The target was the human iron-sulfur cluster assembly enzyme ISCU.

Target sequence: YHKKVVDHYENPRNVGSLDKTSKNVGTGLVGAPACGDVMKLQIQVDEKGKIVDARFKTFGCGSAIASSSLATEWVKGKTVEEALTIKNTDIAKELCLPPVKLHCSMLAEDAIKAALADYKLKQEPKKGEAEKK

Starting nanobody, numbered sequentially along its chain: QVQLVESGGGVVQPGRSLRLSCAASGFPIITAHMGWYRQAPGKQRELVASIEPLDDDANYADSVKGRFTISRDNSKNTMYLQMNSLKPEDTAVYYCAKPSGLYGYDSDYYWGQGTQVTVSS

Modelled complex:
């Protein structure tokens, strides 16, 4: 593993959970069928649309954990619009991921997008969540 | 291939305890919405307890809350149901299950074979 991957694996940033029932929290739960990796990434957004907290839990290899860990660092302090610009290629470059591990950075981008999509859905003032039951 | 195997059922007196196990293979148990279900003769199968993927967050049916505890040991790829203060009403076949997808509201489930729990004096 590259030194940056080892650092994030041994000292993961923002491990944990946020209250997924909160209107201000977006949750992304994504998986890669081929490798069995599963990532949960959560964001908390303030009234100005700024991400003030981000948390993750990941089952996967060191590169999957490092990608999630880095993703939570990068979204904190950004607006929802700014966080949408984060690309898997940027994550892979920062962590120096080898070609066989690029799917880990893709999954992290997907987790960010899923969390942001969940947040945006909750901002609509109607019963959308209740229809899933 | 996904397989779920329950064990630990038996006949016990009211007020006693049992611990059920669900050994999982074909997937890492931490990645799934795992659940315990039970079915008494002539009754519908009901959810008893569930545990969320990646988290230790658990949900319980009102009839077992405070008496039953769901948990998992990821190193053994096994889910547990600790059943304390057992009552005759807890008599049923207990099943472990997982949905086919990532979410706990999927319509397709993998089921174990079931293990009988009988609570009688």
């Amino acid at each position: 593993y590259h030194k940056k991957v080892v650092d994030h694996y041994e000292n993961p940033r923002n491990v944990g959970s946020l209250d997924k029932t909160s209107k201000n929290v977006g949750t992304g739960l994504v998986g890669a069928p081929a490798c069995g990796d599963v990532m949960k990434l959560q964001i908390q957004v303030d009234e100005k649309g700024k991400i003030v907290d981000a948390r993750f839990k990941t089952f996967g290899c060191g590169s999957a954990i490092a990608s999630s860990s880095l993703a939570t660092e990068w979204v904190k302090g950004k607006t929802v619009e700014e966080a949408l610009t984060i690309k898997n290629t940027d994550i892979a470059k920062e962590l120096c991921l080898p070609p066989v591990k690029l799917h880990c950075s893709m999954l992290a981008e997907d987790a960010i997008k899923a969390a942001l999509a969940d947040y945006k859905l909750k901002q609509e003032p109607k019963k959308g969540e209740a229809e899933k039951k | 291939q996904v397989q779920l195997v329950e064990s630990g059922g038996g006949v016990v007196q009211p007020g006693r305890s049992l611990r059920l196990s669900c050994a999982a293979s074909g997937f890492p148990i931490i990645t799934a919405h795992m659940g315990w279900y039970r079915q008494a003769p002539g009754k519908q199968r009901e959810l008893v307890a569930s545990i969320e993927p990646l988290d230790d967050d658990a949900n319980y049916a009102d009839s077992v809350k405070g008496r039953f505890t769901i948990s998992r040991d990821n190193s053994k790829n096994t889910m547990y149901l600790q059943m304390n203060s057992l009552k005759p009403e807890d008599t049923a076949v207990y099943y472990c299950a997982k949905p086919s997808g990532l979410y706990g509201y999927d319509s397709d489930y993998y089921w174990g074979q079931g293990t009988q729990v009988t609570v009688s004096s």

All structures and effects described here were predicted, and none was measured.

## Mutant 1: Y109K

Given Y109K, the binder was predicted to bind better than the starting design, and this mutant became the template for further substitutions. Neither tyrosine nor lysine at this CDR3 position made steady contact with the target, so the contacts did not explain the gain.

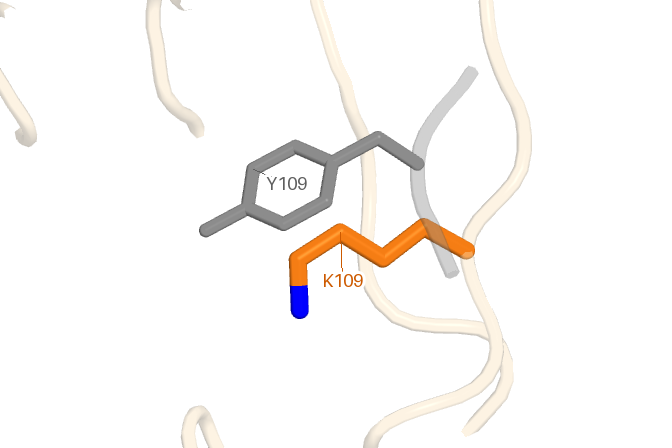
Y109K, with no target residue near enough to draw; close-ups show old side chains in gray, new ones in orange and target residues in blue. The close-ups each come from a single predicted structure, whose polar contacts are dashed; the text counts only contacts that most of the models share.

## Mutant 2: T31F/E52Q/L102E

The predicted affinity of T31F/E52Q/L102E fell far below that of the template. Originally, binder T31 lay against target V38 and F59, binder E52 formed a salt bridge with target K20, and binder L102 covered target L29, V30 and V38. The mutant could not be placed reliably. Added bulk, a lost charge pair and a carboxylate on a hydrophobic patch were all plausible causes.

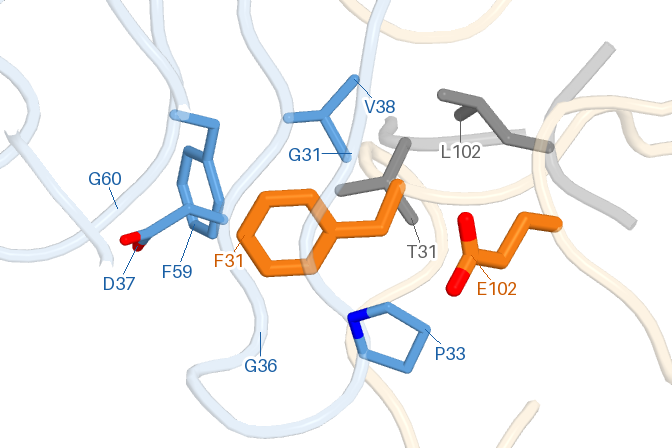
T31F and L102E, with target residues including G36, V38 and F59.

## Mutant 3: P53I

Against the target, the P53I form was predicted to perform on a par with the template, and it was not kept. In CDR2, proline had only grazed target L29, whereas isoleucine rested on both L29 and V38. However, binder L54 lost its packing against target V38, M39 and K40, suggesting that one hydrophobic contact had been traded for another.

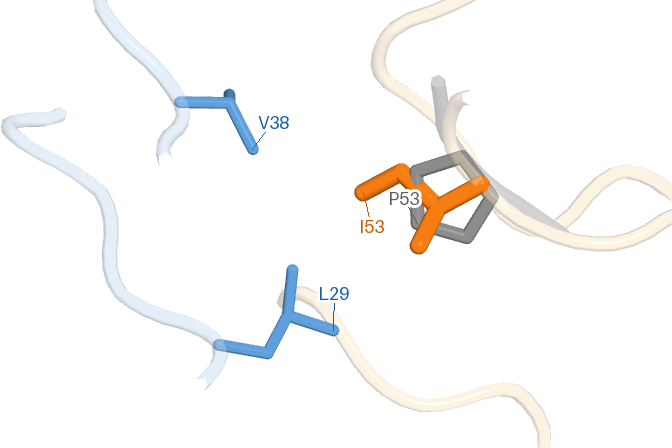
P53I, with target L29 and V38.

## Mutant 4: I30L/T31M/D55N

With I30L/T31M/D55N, the binder was expected to bind far worse than the template. CDR1 residues I30 and T31 had both touched target F59, while binder D55 had paired with target K40 and lain against K57. No dependable binding arrangement emerged. Reshaping CDR1 or removing a negative charge beside two lysines could each have contributed.

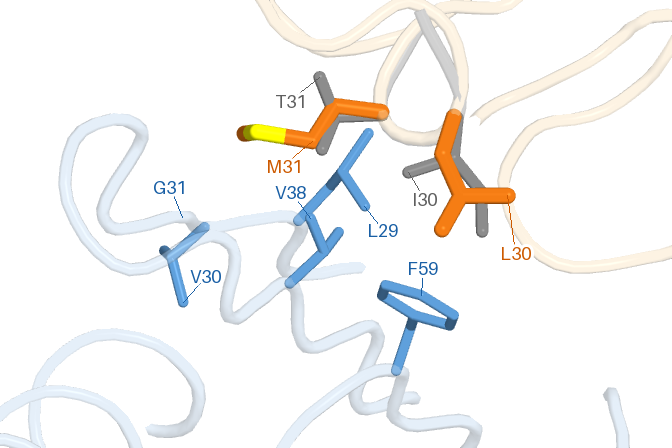
T31M and I30L near target L29, V30, G31, V38 and F59, with the old binder superimposed on the new pose.

## Mutant 5: Y103H/G104P

The computed affinity of Y103H/G104P showed a slight improvement, and both substitutions entered the template. Binder Y103 had hydrogen-bonded to the backbone of target L29, a residue that histidine only brushed. Position 104 had no steady contact in either form. Proline may have stiffened CDR3, but this pair did not separate the two effects.

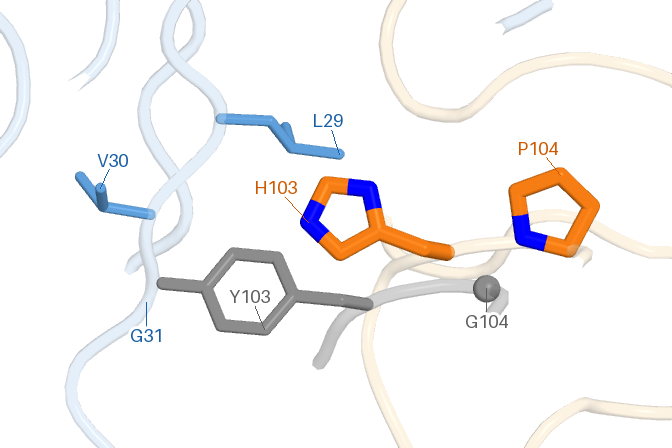
Y103H and G104P, with target L29, V30 and G31.

## Mutant 6: Y105D

The Y105D form was predicted to perform slightly better than the template and replaced it. The CDR3 tyrosine had leaned on target K132, near the C terminus, whereas aspartate found no steady partner. Elsewhere, binder P53 settled against target L29. That packing may have helped, though the contacts offered no clear explanation.

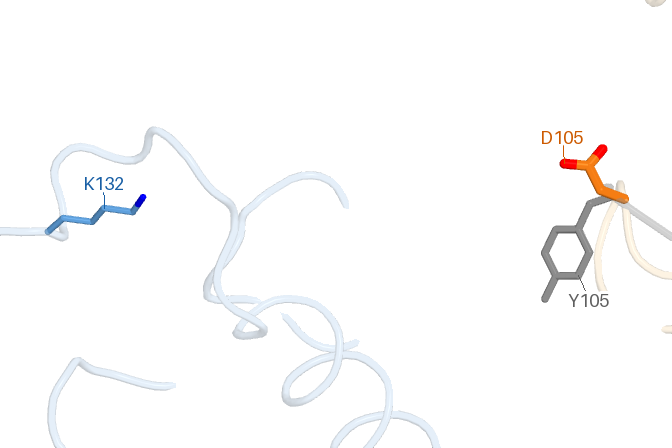
Y105D, with target K132.

## Mutant 7: I29L/D105Y

Given I29L/D105Y, the binder was expected to bind much as the template did, so neither substitution was retained. Neither position held a steady target contact before or after. Binder D55 gained a hydrogen bond to target S17 and a salt bridge with target K57, without evident benefit.

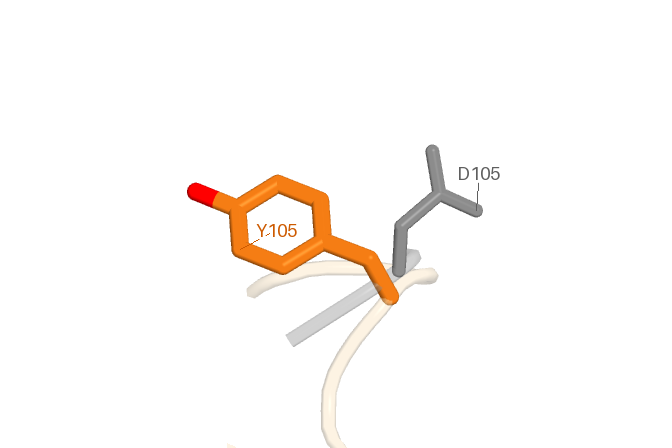
D105Y, with no target residue near enough to draw.

## Mutant 8: D57P/A58T/P104G

For D57P/A58T/P104G, predicted affinity declined from that of the template. The new CDR2 proline reached target K20, while binder positions 58 and 104 remained without steady contacts. Binder D56 engaged target S17, K40 and K57 as binder D55 lost both lysines, and binder L54 lost target M39. This suggested a less favorable arrangement of CDR2, although restoring a flexible glycine to CDR3 could also have mattered.

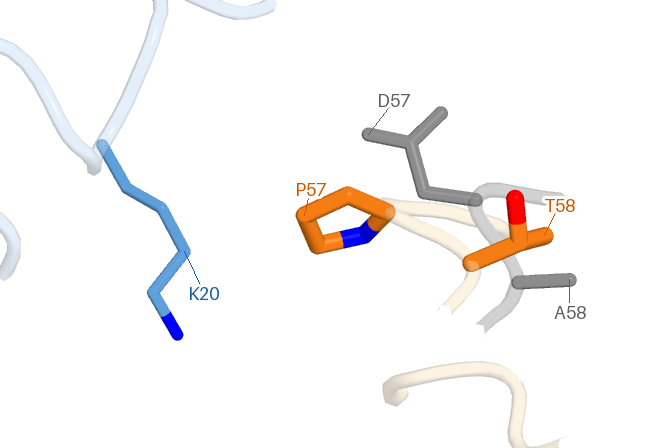
D57P and A58T, with target K20.

## Mutant 9: H103T

Against the target, the H103T form was modelled as about equal to the template, which stayed in place. A glancing contact with target L29 gave way to equally light ones with E131 and K133. Binder H33 and E52 also engaged target K133, while binder L54 and D55 lost packing against target F59 and K57, respectively. Chain ends are often mobile, so the new contacts may have been worth little.

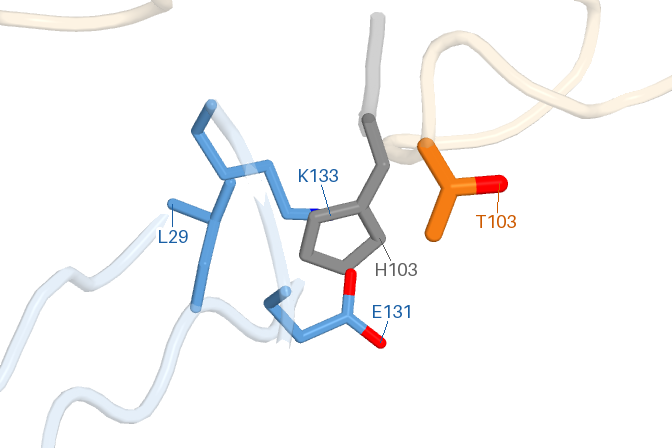
H103T, with target L29, E131 and K133.

## Mutant 10: P28V

With P28V, the binder was predicted to bind about as well as the template, and proline was kept. Both side chains rested on target F59, which suggested that this CDR1 position could be served by a small nonpolar group without the proline ring.

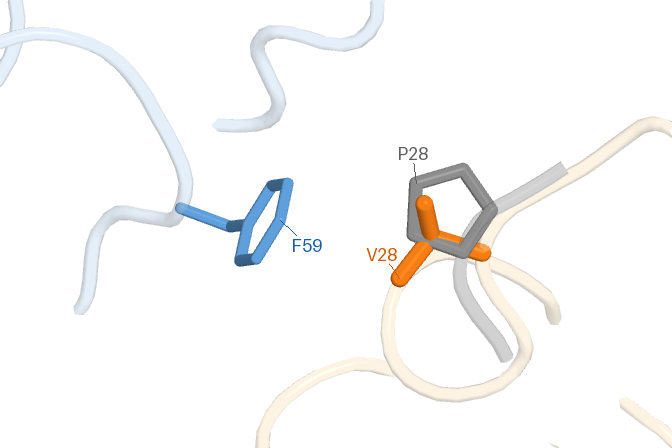
P28V, with target F59.

## Mutant 11: T31W

The computed affinity of T31W dropped steeply from that of the template. Threonine had fitted against target V38 and F59, but with tryptophan no reliable complex was obtained. The indole was probably too large for the site. This single substitution also made crowding at binder position 31 a plausible factor in mutants 2 and 4.

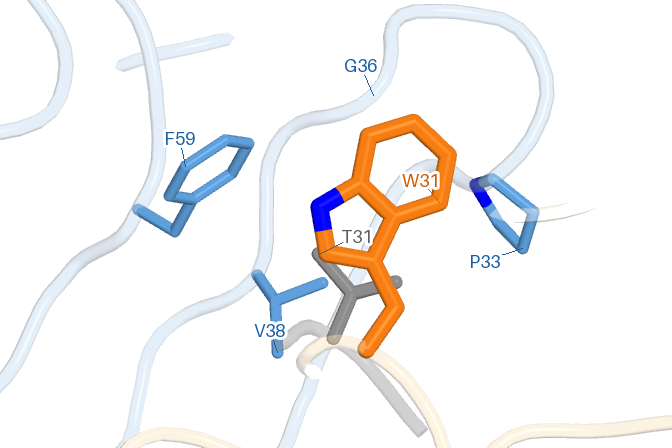
T31W, with target P33, G36, V38 and F59.

## Mutant 12: T31V

The T31V form was predicted to perform worse than the template. Valine still touched target V38 and F59, but binder P53, L54 and L102 lost contact with target L29, M39 and V38, respectively. Because valine is close to threonine in size, with a methyl replacing the hydroxyl, bulk alone seemed insufficient to explain this position. The hydroxyl may have mattered, although no hydrogen bond from it to the target was seen.

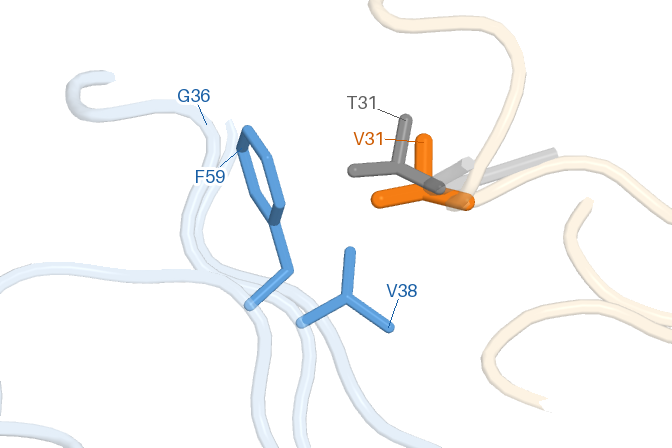
T31V, with target G36, V38 and F59.

## Mutant 13: P53Y

Given P53Y, the binder was expected to bind far worse than the template. Tyrosine kept the proline's contact with target L29, added V38 and hydrogen-bonded to the backbone of V30. Meanwhile, binder L102 lost its hold on target L29 and V38. The aromatic ring apparently displaced a leucine better suited to that patch.

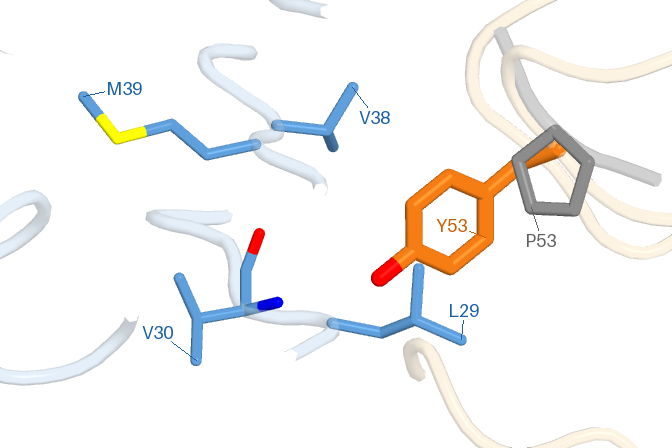
P53Y, with target L29, V30, V38 and M39.

## Mutant 14: P99N/D105Y

The predicted affinity of P99N/D105Y showed no appreciable departure from the template, and the pair was set aside. Consistent with this, neither CDR3 position had a steady target contact with its old or new side chain.

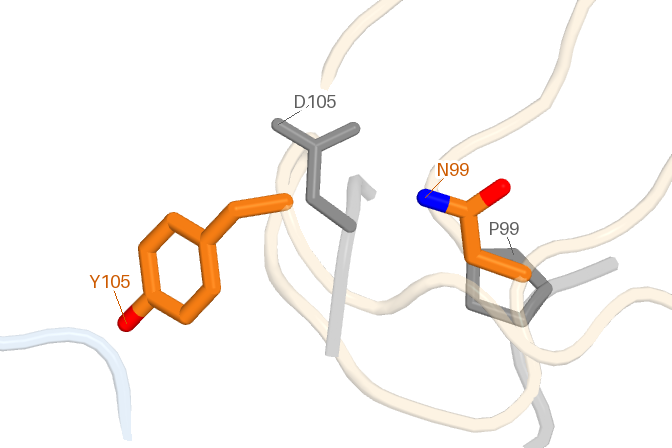
D105Y and P99N, with no target residue near enough to draw.

## Mutant 15: I30Y

Against the target, the I30Y form was computed to perform worse than the template. Tyrosine still met target F59, but binder P53, L54 and D55 lost packing against target L29, F59 and K57, respectively. The larger CDR1 side chain may have disturbed the seating of CDR2.

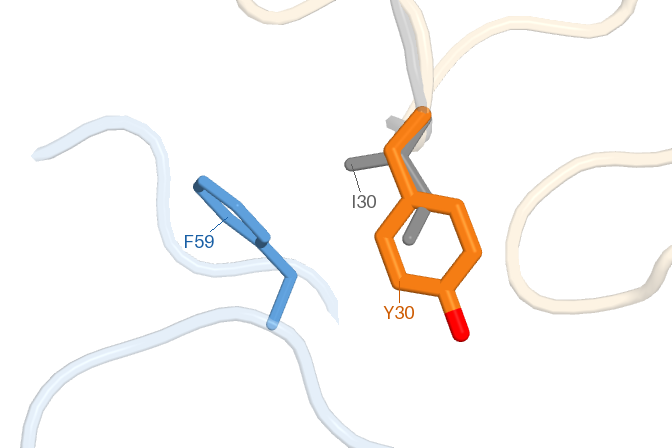
I30Y, with target F59.

## Mutant 16: I29L/P99N/D105Y

With I29L/P99N/D105Y, the binder was predicted to bind slightly better than the template, and all three substitutions were kept. None of these positions touched the target steadily before or after. Binder D55 gained bonds to target S17 and K57 but lost its packing on K57, and binder L54 left target F59. Similar shifts had accompanied neutral and poorer mutants, so they did not explain the result. Since the pairs in mutants 7 and 14 had been neutral, the small gain could be assigned only to the combination.

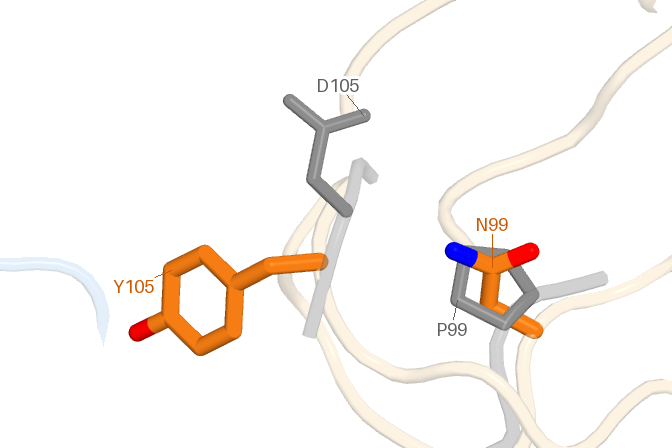
D105Y and P99N in the triple mutant, with no target residue near enough to draw.

## The final design and the target's preferences

Mutant 16 was the best design overall, with predicted binding far better than at the start. It carried I29L/P99N/Y103H/G104P/Y109K, position 105 having returned to tyrosine, and its interface was modelled with moderate confidence.

Final sequence: QVQLVESGGGVVQPGRSLRLSCAASGFPLITAHMGWYRQAPGKQRELVASIEPLDDDANYADSVKGRFTISRDNSKNTMYLQMNSLKPEDTAVYYCAKNSGLHPYDSDKYWGQGTQVTVSS

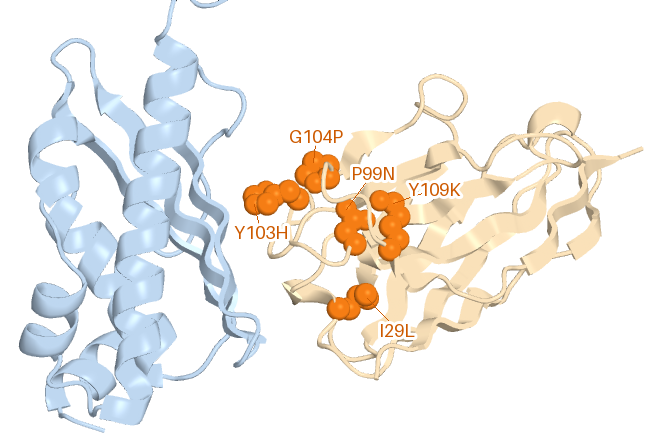
The final complex, with the target in pale blue, the binder in pale orange and side chains that differ from the start as orange spheres.

The predictions favored preserving the original interface while varying its surroundings, chiefly in CDR3. Of the five changed residues, only H103 touched the target in the final model, at L29.

Hydrophobic packing on the target's strands carried much of the interface. Binder P28, I30 and T31 gathered around target F59, binder P53 and L102 met target L29, and binder T31, L54 and L102 shared target V38. The preferred side chains were proline or valine at 28, isoleucine over tyrosine at 30, threonine at 31, and proline or isoleucine at 53. Acidic residues complemented the nearby lysines, with binder E52 facing target K20 and binder D55 facing target K40 and K57. The case for keeping these acids and the leucines at 54 and 102 rested mainly on their contacts, since none was substituted alone.

The predictions argued against tyrosine at binder positions 30 and 53 and against replacing T31, especially with a large residue. New contacts brought no predicted advantage when they cost L54 or L102 its packing on target V38.